This site on a DUF2000 domain-containing protein from Lactobacillales poses a mixed chemical problem. It combines the exposed backbone of a helix end, a little hydrophobic surface and side chains of both charges, so a binder must compensate polar groups for the water it displaces.

Target sequence: MRRNVIVLEKHLHPGEVGNVSAILMGQMVKKEAALFSDDTILDLNGVQHAGIKNSTIILKAGAGQILNLADSVKANPDLISVVFSATGQSLNNQFSDYQAKIKSSSTEVTRPVGIMLSGEDSIIRSITKKFSVLQ

The starting design is a 75-residue minibinder: MKVKIEKGNVRSYIKNGLLVFRYKKKKATEKEVRHARAFIFDWVSDNGIKAEFVKIERIEDDEVLFIFELLEEVQ

Predicted complex (target, then binder):
Amino acid sequence: MRRNVIVLEKHLHPGEVGNVSAILMGQMVKKEAALFSDDTILDLNGVQHAGIKNSTIILKAGAGQILNLADSVKANPDLISVVFSATGQSLNNQFSDYQAKIKSSSTEVTRPVGIMLSGEDSIIRSITKKFSVLQ
Amino acid sequence: MKVKIEKGNVRSYIKNGLLVFRYKKKKATEKEVRHARAFIFDWVSDNGIKAEFVKIERIEDDEVLFIFELLEEVQ
Repeated sequence: MRRNVIVLEKHLHPGEVGNVSAILMGQMVKKEAALFSDDTILDLNGVQHAGIKNSTIILKAGAGQILNLADSVKANPDLISVVFSATGQSLNNQFSDYQAKIKSSSTEVTRPVGIMLSGEDSIIRSITKKFSVLQ
Repeated sequence: MKVKIEKGNVRSYIKNGLLVFRYKKKKATEKEVRHARAFIFDWVSDNGIKAEFVKIERIEDDEVLFIFELLEEVQ
């Protein structure tokens, strides 16, 4: 069974929580499209609903914990991970500058504010067990 | 400004617009340095310090500096 976890920096404002989570899921789906059904799901009135197949849990952590998590999972073959950073927030709608800045920066300099993990349920649970649920 | 950390080995100071955290431990393991890094980044964020990370500097085998540039005067 597959599990998705998003870990967010604990000081993000509510709008940032939503924005960062949306960006992370969007990038994760490009890496693993099977997280969502290919089928259109309509209710009885023809309204389309999201075809998400697996749990997505949102957790919180300190900036340094997110930084360490990003480092520790970056080369793990048993999961997929993606980061979004304060650099990305500040260069919104400026993709060429964003890309150049990221490519020339250490992870610390980018300042991650969120990371998403997707993989086998027990692997993801063991990596994320120490973080608290975002309320 | 000076920071005392529960792990006992981090002090901070400001010099020439830089906020420097000094982690002093002989032959610190990579895991220990990563824990200090997390604590320092959490501290900067938790206290609302407007600073940009510059670099980590290792001095001999007993000191690691985490160097930030202050974006505004700390008061």

All structures and outcomes here come from prediction, and none is measured in an experiment.

The binder initially meets the target through its first helix and one residue of its fourth strand. Each variant edits the best binder so far, called the template, and is compared with it.

## Variant 1: Three charged positions

Arg34 goes to Glu, Asp42 to Gly and Asp46 to Leu. In the template, Arg34's backbone hydrogen-bonds to target Asn68. Asp42 rests against target Gly62 and bonds to the backbone of target Ala63 and Gly64, while Asp46 forms a salt bridge with target Lys10 and a hydrogen bond with target His11.

The variant ranks worse, and its placement is too uncertain to assign contacts. Losing both carboxylates plausibly removes polar anchors, though the three effects cannot be separated.

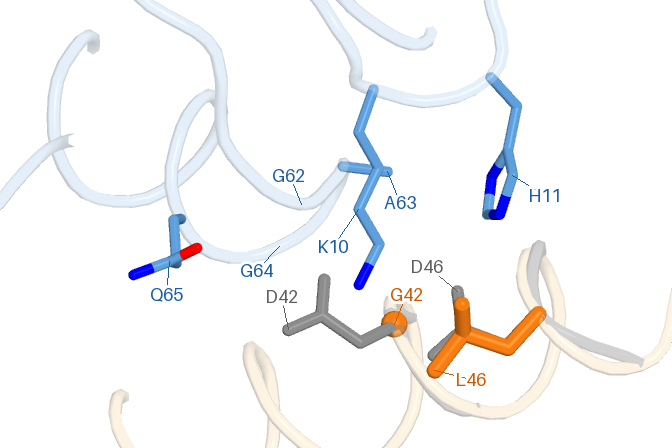
Asp42 to Gly and Asp46 to Leu are overlaid on the template's pose, with old side chains gray, new ones orange, and target residues, including Lys10, His11 and Ala63, blue. In every panel, a dashed line is a polar contact in that particular model; the discussion ignores those that don't recur across predictions.

## Variant 2: Along the helix face

The edits are Ala38 to Tyr, Asp42 to Thr and Asp46 to Asn. Ala38 lies against target Gly64, and the aspartates hold the target's helix end and its Lys10 loop.

The calculation disfavors this set and finds no reliable pose. Tyrosine may crowd the close approach to the target, and neutral side chains may be poor substitutes for the acids.

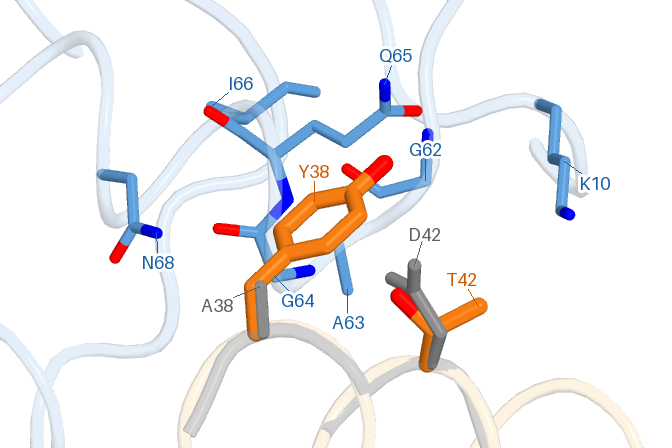
Asp42 to Thr and Ala38 to Tyr are overlaid on the template's pose near target Lys10, Gly62 through Ile66, and Asn68.

## Variant 3: Positions 34 and 38

Arg34 to Met changes the residue whose backbone bonds to target Asn68, and Ala38 to Gly removes the methyl group beside target Gly64.

This pair is predicted to bind more tightly, and the variant becomes the template. Met34 keeps the hydrogen bond, which needs no particular side chain, while Gly38 only grazes target Gly64 and Asn68. The helices may settle together more easily, but the contacts offer no clear explanation.

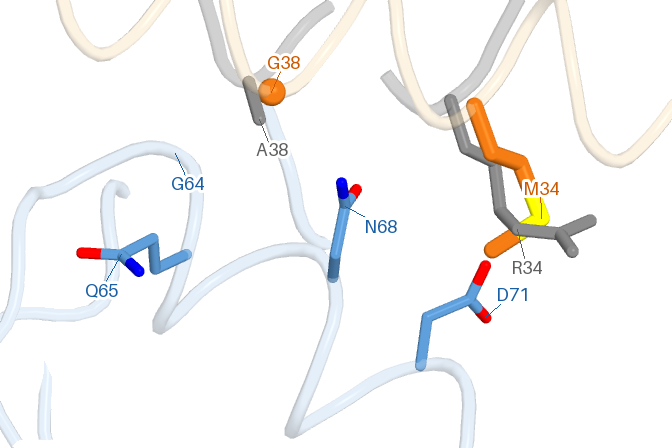
Ala38 to Gly and Arg34 to Met appear with target Gly64, Gln65, Asn68 and Asp71.

## Variant 4: A hydroxyl on the second strand

Tyr13 to Phe removes a hydroxyl from a residue with no lasting target contact.

The ranking is essentially unchanged, and the template keeps Tyr13. Phe13 also stays off the interface, which probably explains the indifference.

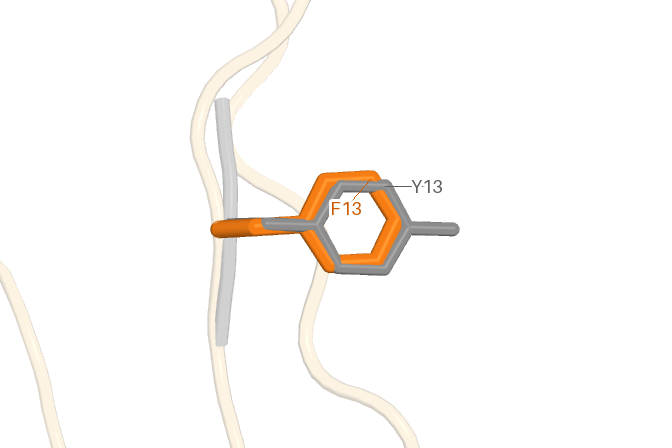
Tyr13 to Phe is shown with no target residue near enough to draw.

## Variant 5: The middle of the helix

Arg37 goes to Asn, Gly38 to Gln and Asp42 to His. Arg37 lies against target Leu67, hydrogen-bonds to target Asn68 and forms salt bridges with target Asp71 and Glu108. Gly38 skims the target helix, and Asp42 bonds to the backbone of its first turn.

The modelled interaction gets much weaker, with no dependable pose. Asparagine lacks the reach and charge to bridge two acids, and the larger residues at 38 and 42 may obstruct the approach. Any of these could contribute.

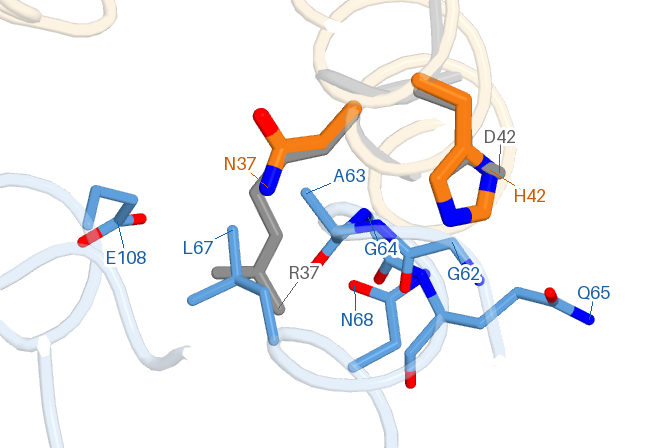
Asp42 to His and Arg37 to Asn are overlaid on the template's pose beside target Gly62 through Gln65, Leu67, Asn68 and Glu108.

## Variant 6: A ring and an acid

Phe41 to Leu replaces the ring covering target Leu67 and Glu108. Asp46 to Asn neutralizes the partner of target Lys10.

Together these edits are expected to hurt badly, and the new contacts cannot be trusted. Leucine probably covers less surface than the ring, and asparagine cannot form a salt bridge, but their shares of the loss are unknown.

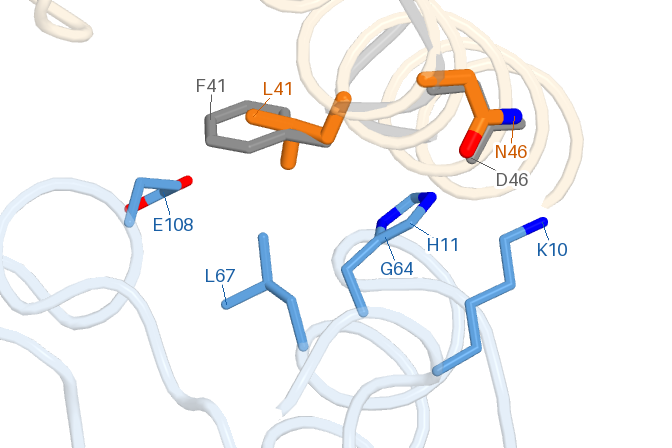
Phe41 to Leu and Asp46 to Asn appear with target Lys10, His11, Gly64, Leu67 and Glu108.

## Variant 7: Strands and loops

The edits are Ile14 to Val, Lys27 to Asn, Gly48 to Lys and Ala51 to Glu. None of the old residues touches the target consistently.

The calculation favors the variant, and all four edits enter the template. Glu51 forms a salt bridge with target Arg111, which now also meets the binder's Phe41. Lys48 brushes target His11, while Val14 and Asn27 remain outside the interface. The new charge pair is the likeliest cause, perhaps by holding the arginine against the ring, but Glu51 is not tested alone.

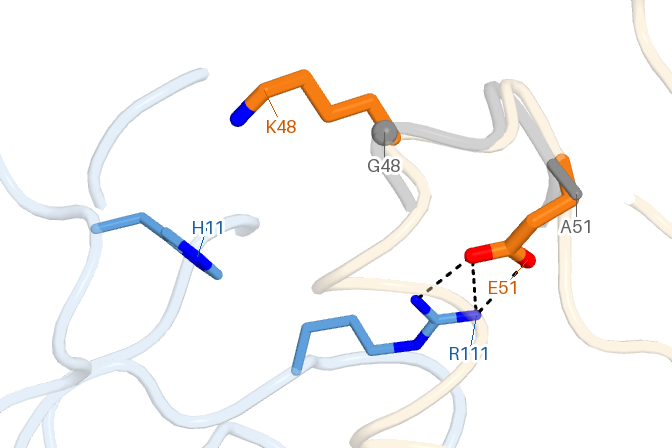
Ala51 to Glu and Gly48 to Lys are shown with target His11 and Arg111.

## Variant 8: Ring size at position 43

Trp43 to Phe shrinks a helix residue that neighbors the binder's Asp42 but has no persistent target contact.

The variant ranks better, so Phe43 is carried forward. It makes no steady contact either, leaving the gain unexplained at the interface. A change in the binder's own packing is one possibility.

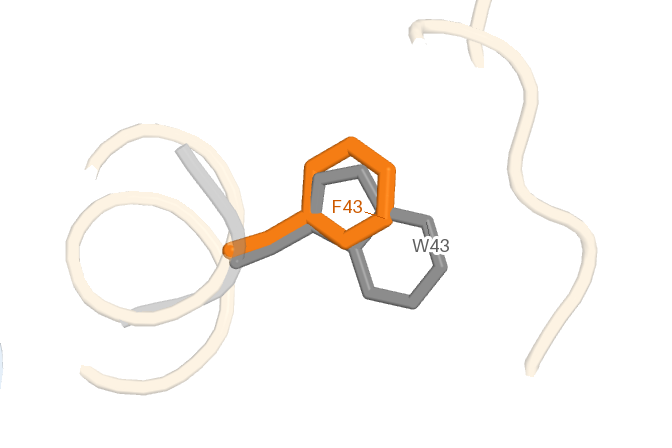
Trp43 to Phe is shown with no target residue within drawing range.

## Variant 9: Length and charge

Asp42 to Glu lengthens the acid that bonds to target Gln65 and the backbone of target Ala63 and Gly64. Glu51 to Lys reverses the charge paired with target Arg111.

Binding is predicted to be far weaker, and the pose becomes uncertain. An extra methylene may push the carboxylate out of position, while lysine would be expected to repel the arginine. Either could account for the drop.

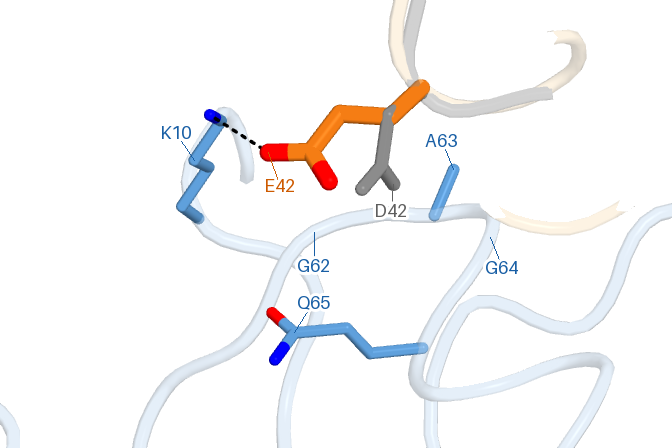
Asp42 to Glu appears beside target Lys10 and Gly62 through Gln65.

## Variant 10: Ring size at position 53

Phe53 to Trp enlarges the fourth-strand ring that rests on target Glu108.

This single edit is strongly disfavored by the calculation. Trp53 leaves target Glu108 and only just reaches target Arg111, while the binder's Val54 comes against target Glu108, Val109 and Arg111. The indole seems not to fit where the phenyl ring sits, and the neighbor's added contacts do not compensate.

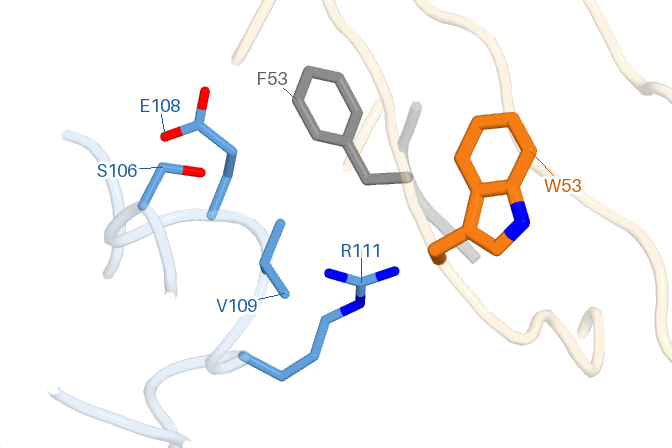
Phe53 to Trp is shown with target Ser106, Glu108, Val109 and Arg111.

## Variant 11: Exchanging polarity

Asp42 to Leu puts a hydrocarbon in place of the acid bonded to the target's helix end. Phe53 to Gln puts an amide in place of the ring on target Glu108.

The result ranks far worse and has no trustworthy placement. Leucine cannot accept hydrogen bonds from backbone NH groups, and glutamine probably packs less well than a flat ring.

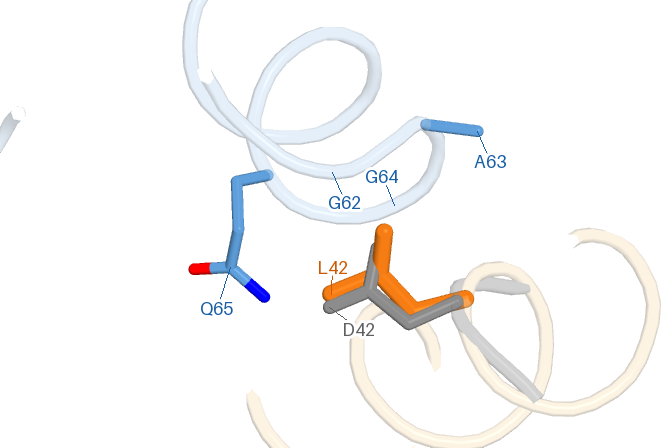
Asp42 to Leu is overlaid on the template's pose at target Gly62 through Gln65.

## Variant 12: Two helix phenylalanines

Phe39 goes to Asp and Phe41 to Tyr. Phe39 has no regular target partner, whereas Phe41 lies against target Leu67, Glu108 and Arg111.

The modelled interaction gets weaker. Yet Tyr41 keeps those contacts and adds a hydrogen bond to the backbone of target Glu108, and the binder's Phe53 gains contact with target Val109. The contacts do not explain the loss. Asp39, still off the interface, may destabilize the binder's helix, or burying the tyrosine hydroxyl may cost more than its bond returns.

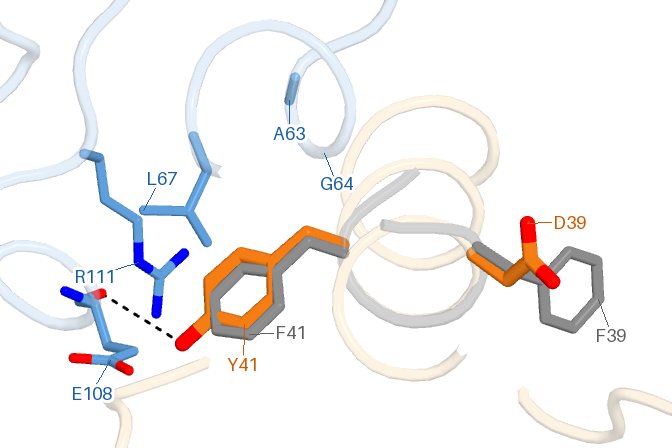
Phe41 to Tyr and Phe39 to Asp appear with target Ala63, Gly64, Leu67, Glu108 and Arg111.

## Variant 13: Two strands and the helix edge

The edits are Ile5 to Thr, His35 to Asn and Glu69 to Lys. His35 lightly touches target Asn68, and the two strand residues have no stable target contact.

The set is expected to help and joins the template. Asn35 keeps the same light touch, and Thr5 and Lys69 stay clear. The binder's Asp42 gains a bond to the backbone of target Gln65, suggesting a better seating that cannot be traced to one edit.

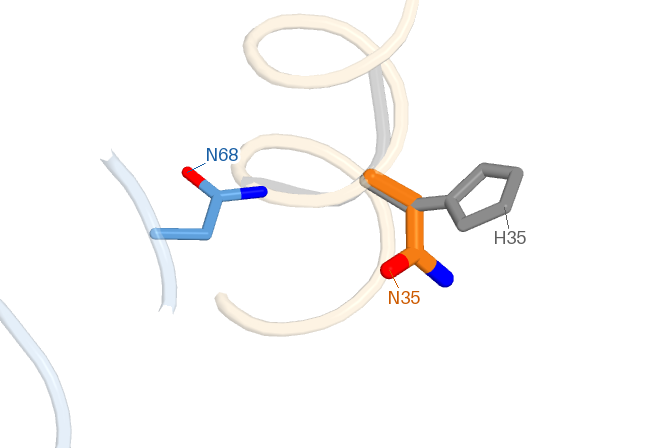
His35 to Asn is shown beside target Asn68.

## Variant 14: A loop amide

Asn16 to Asp adds negative charge at a loop position that does not engage the target.

Predicted binding stays about level, and the edit is not kept. Asp16 finds no target partner, so its charge probably matters little.

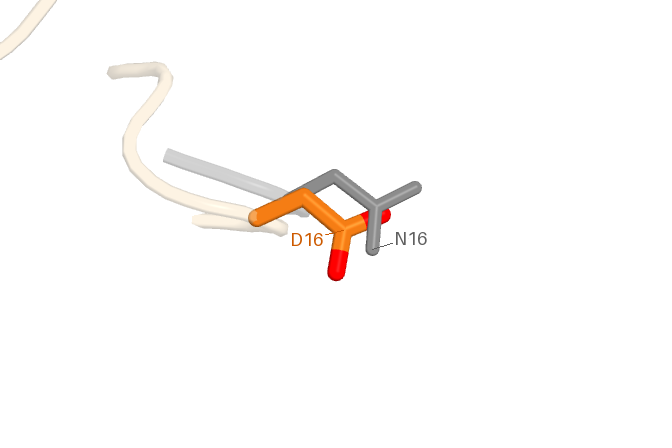
Asn16 to Asp is shown with no target residue close enough to include.

## Variant 15: Across the strands

Glu6 goes to Lys, Leu18 to Tyr and Tyr23 to Leu, all at strand positions without sustained target contact.

The calculation shows no real preference, and the template stands. The new side chains also miss the target, which likely explains why the set is tolerated.

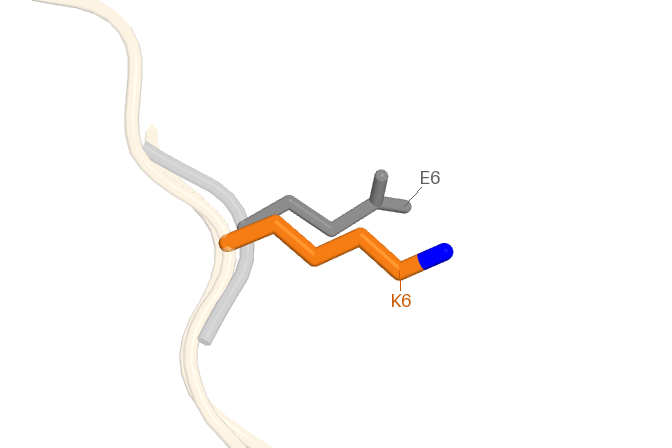
Glu6 to Lys appears with no target residue near enough to draw.

## Variant 16: Helix and fourth strand

The edits are Phe39 to Asn, Ser45 to Asn, Glu52 to Ile and Phe53 to Pro. Phe53 rests on target Glu108. The others make glancing contacts: Phe39 with target Gln65, Ser45 with target Glu9, His11 and Ala63, and Glu52 with target Arg111.

This variant is predicted to bind more weakly. Asn45 bonds to target Glu9 and meets target Ala63, Pro53 contacts target Glu108 and Val109, Asn39 stays marginal, and Ile52 has no steady partner. Meanwhile, the binder's Phe41 loses target Arg111, and its Asp46 sits near the like-charged target Glu9. Those changes, or proline distorting the strand, may outweigh the new contacts.

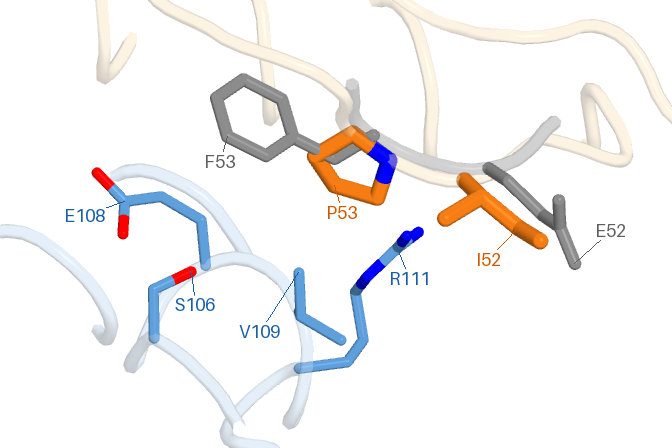
Phe53 to Pro and Glu52 to Ile appear with target Ser106, Glu108, Val109 and Arg111.

## Variant 17: Two glutamates

Glu30 to Lys in the helix and Glu60 to Ser in a loop replace acids that have no consistent target partner.

The variant ranks about even with the template and is not adopted. Neither new residue engages the target, so the added net positive charge apparently has little effect here.

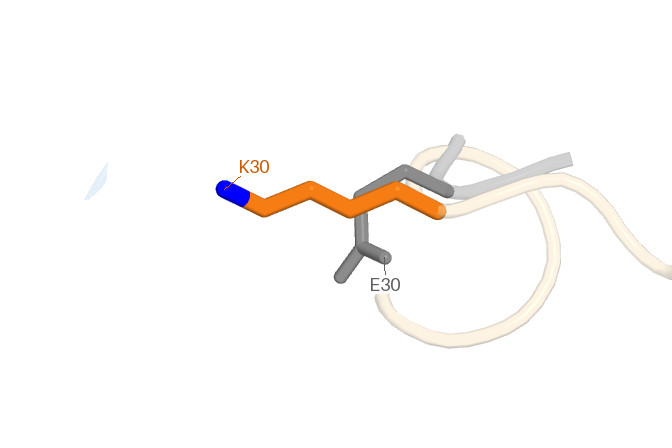
Glu30 to Lys is shown with no target residue in drawing range.

## What this target wants

The best design is variant 13, which ranks far better than the start and has a confidently predicted interface. It carries Ile5 to Thr, Ile14 to Val, Lys27 to Asn, Arg34 to Met, His35 to Asn, Ala38 to Gly, Trp43 to Phe, Gly48 to Lys, Ala51 to Glu and Glu69 to Lys.

Final sequence: MKVKTEKGNVRSYVKNGLLVFRYKKKNATEKEVMNARGFIFDFVSDNKIKEEFVKIERIEDDEVLFIFKLLEEVQ

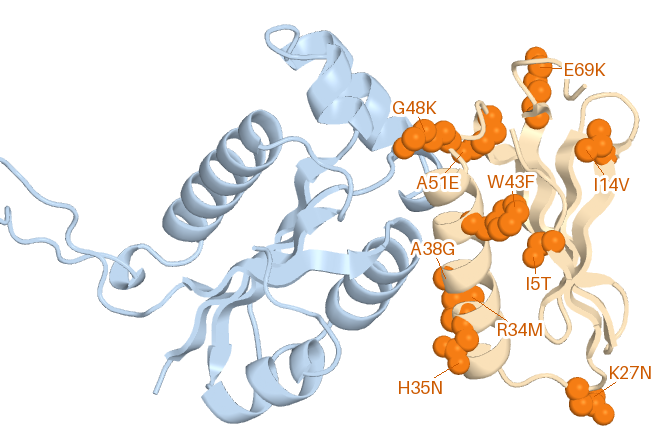
The whole final complex is shown with the target pale blue, the binder pale orange, and side chains that differ from the start as orange spheres.

The predictions favor a short acid at binder position 42, where aspartate caps the target helix by bonding to the backbone of Ala63, Gly64 and Gln65. Every variant replacing it ranks worse, although each also carries other edits. Around this cap, the favored designs match charges: Arg37 with target Asp71 and Glu108, Asp46 with target Lys10, and Glu51 with target Arg111.

For packing, the predictions favor phenylalanine at 41, against target Leu67, Glu108 and Arg111, and at 53, against target Glu108. The better-ranked designs also keep position 38 small and retain the backbone bond from position 34 to target Asn68. Outside the interface, Phe43 is favored over tryptophan, the only gain isolated to a single edit.

The clearest thing to avoid is tryptophan at 53. On the evidence of combined edits, the predictions also discourage bulk at 38, removing or reversing the paired charges, and replacing the phenylalanines at 39, 41 or 53. An added hydrogen bond or packing contact does not by itself ensure tighter predicted binding.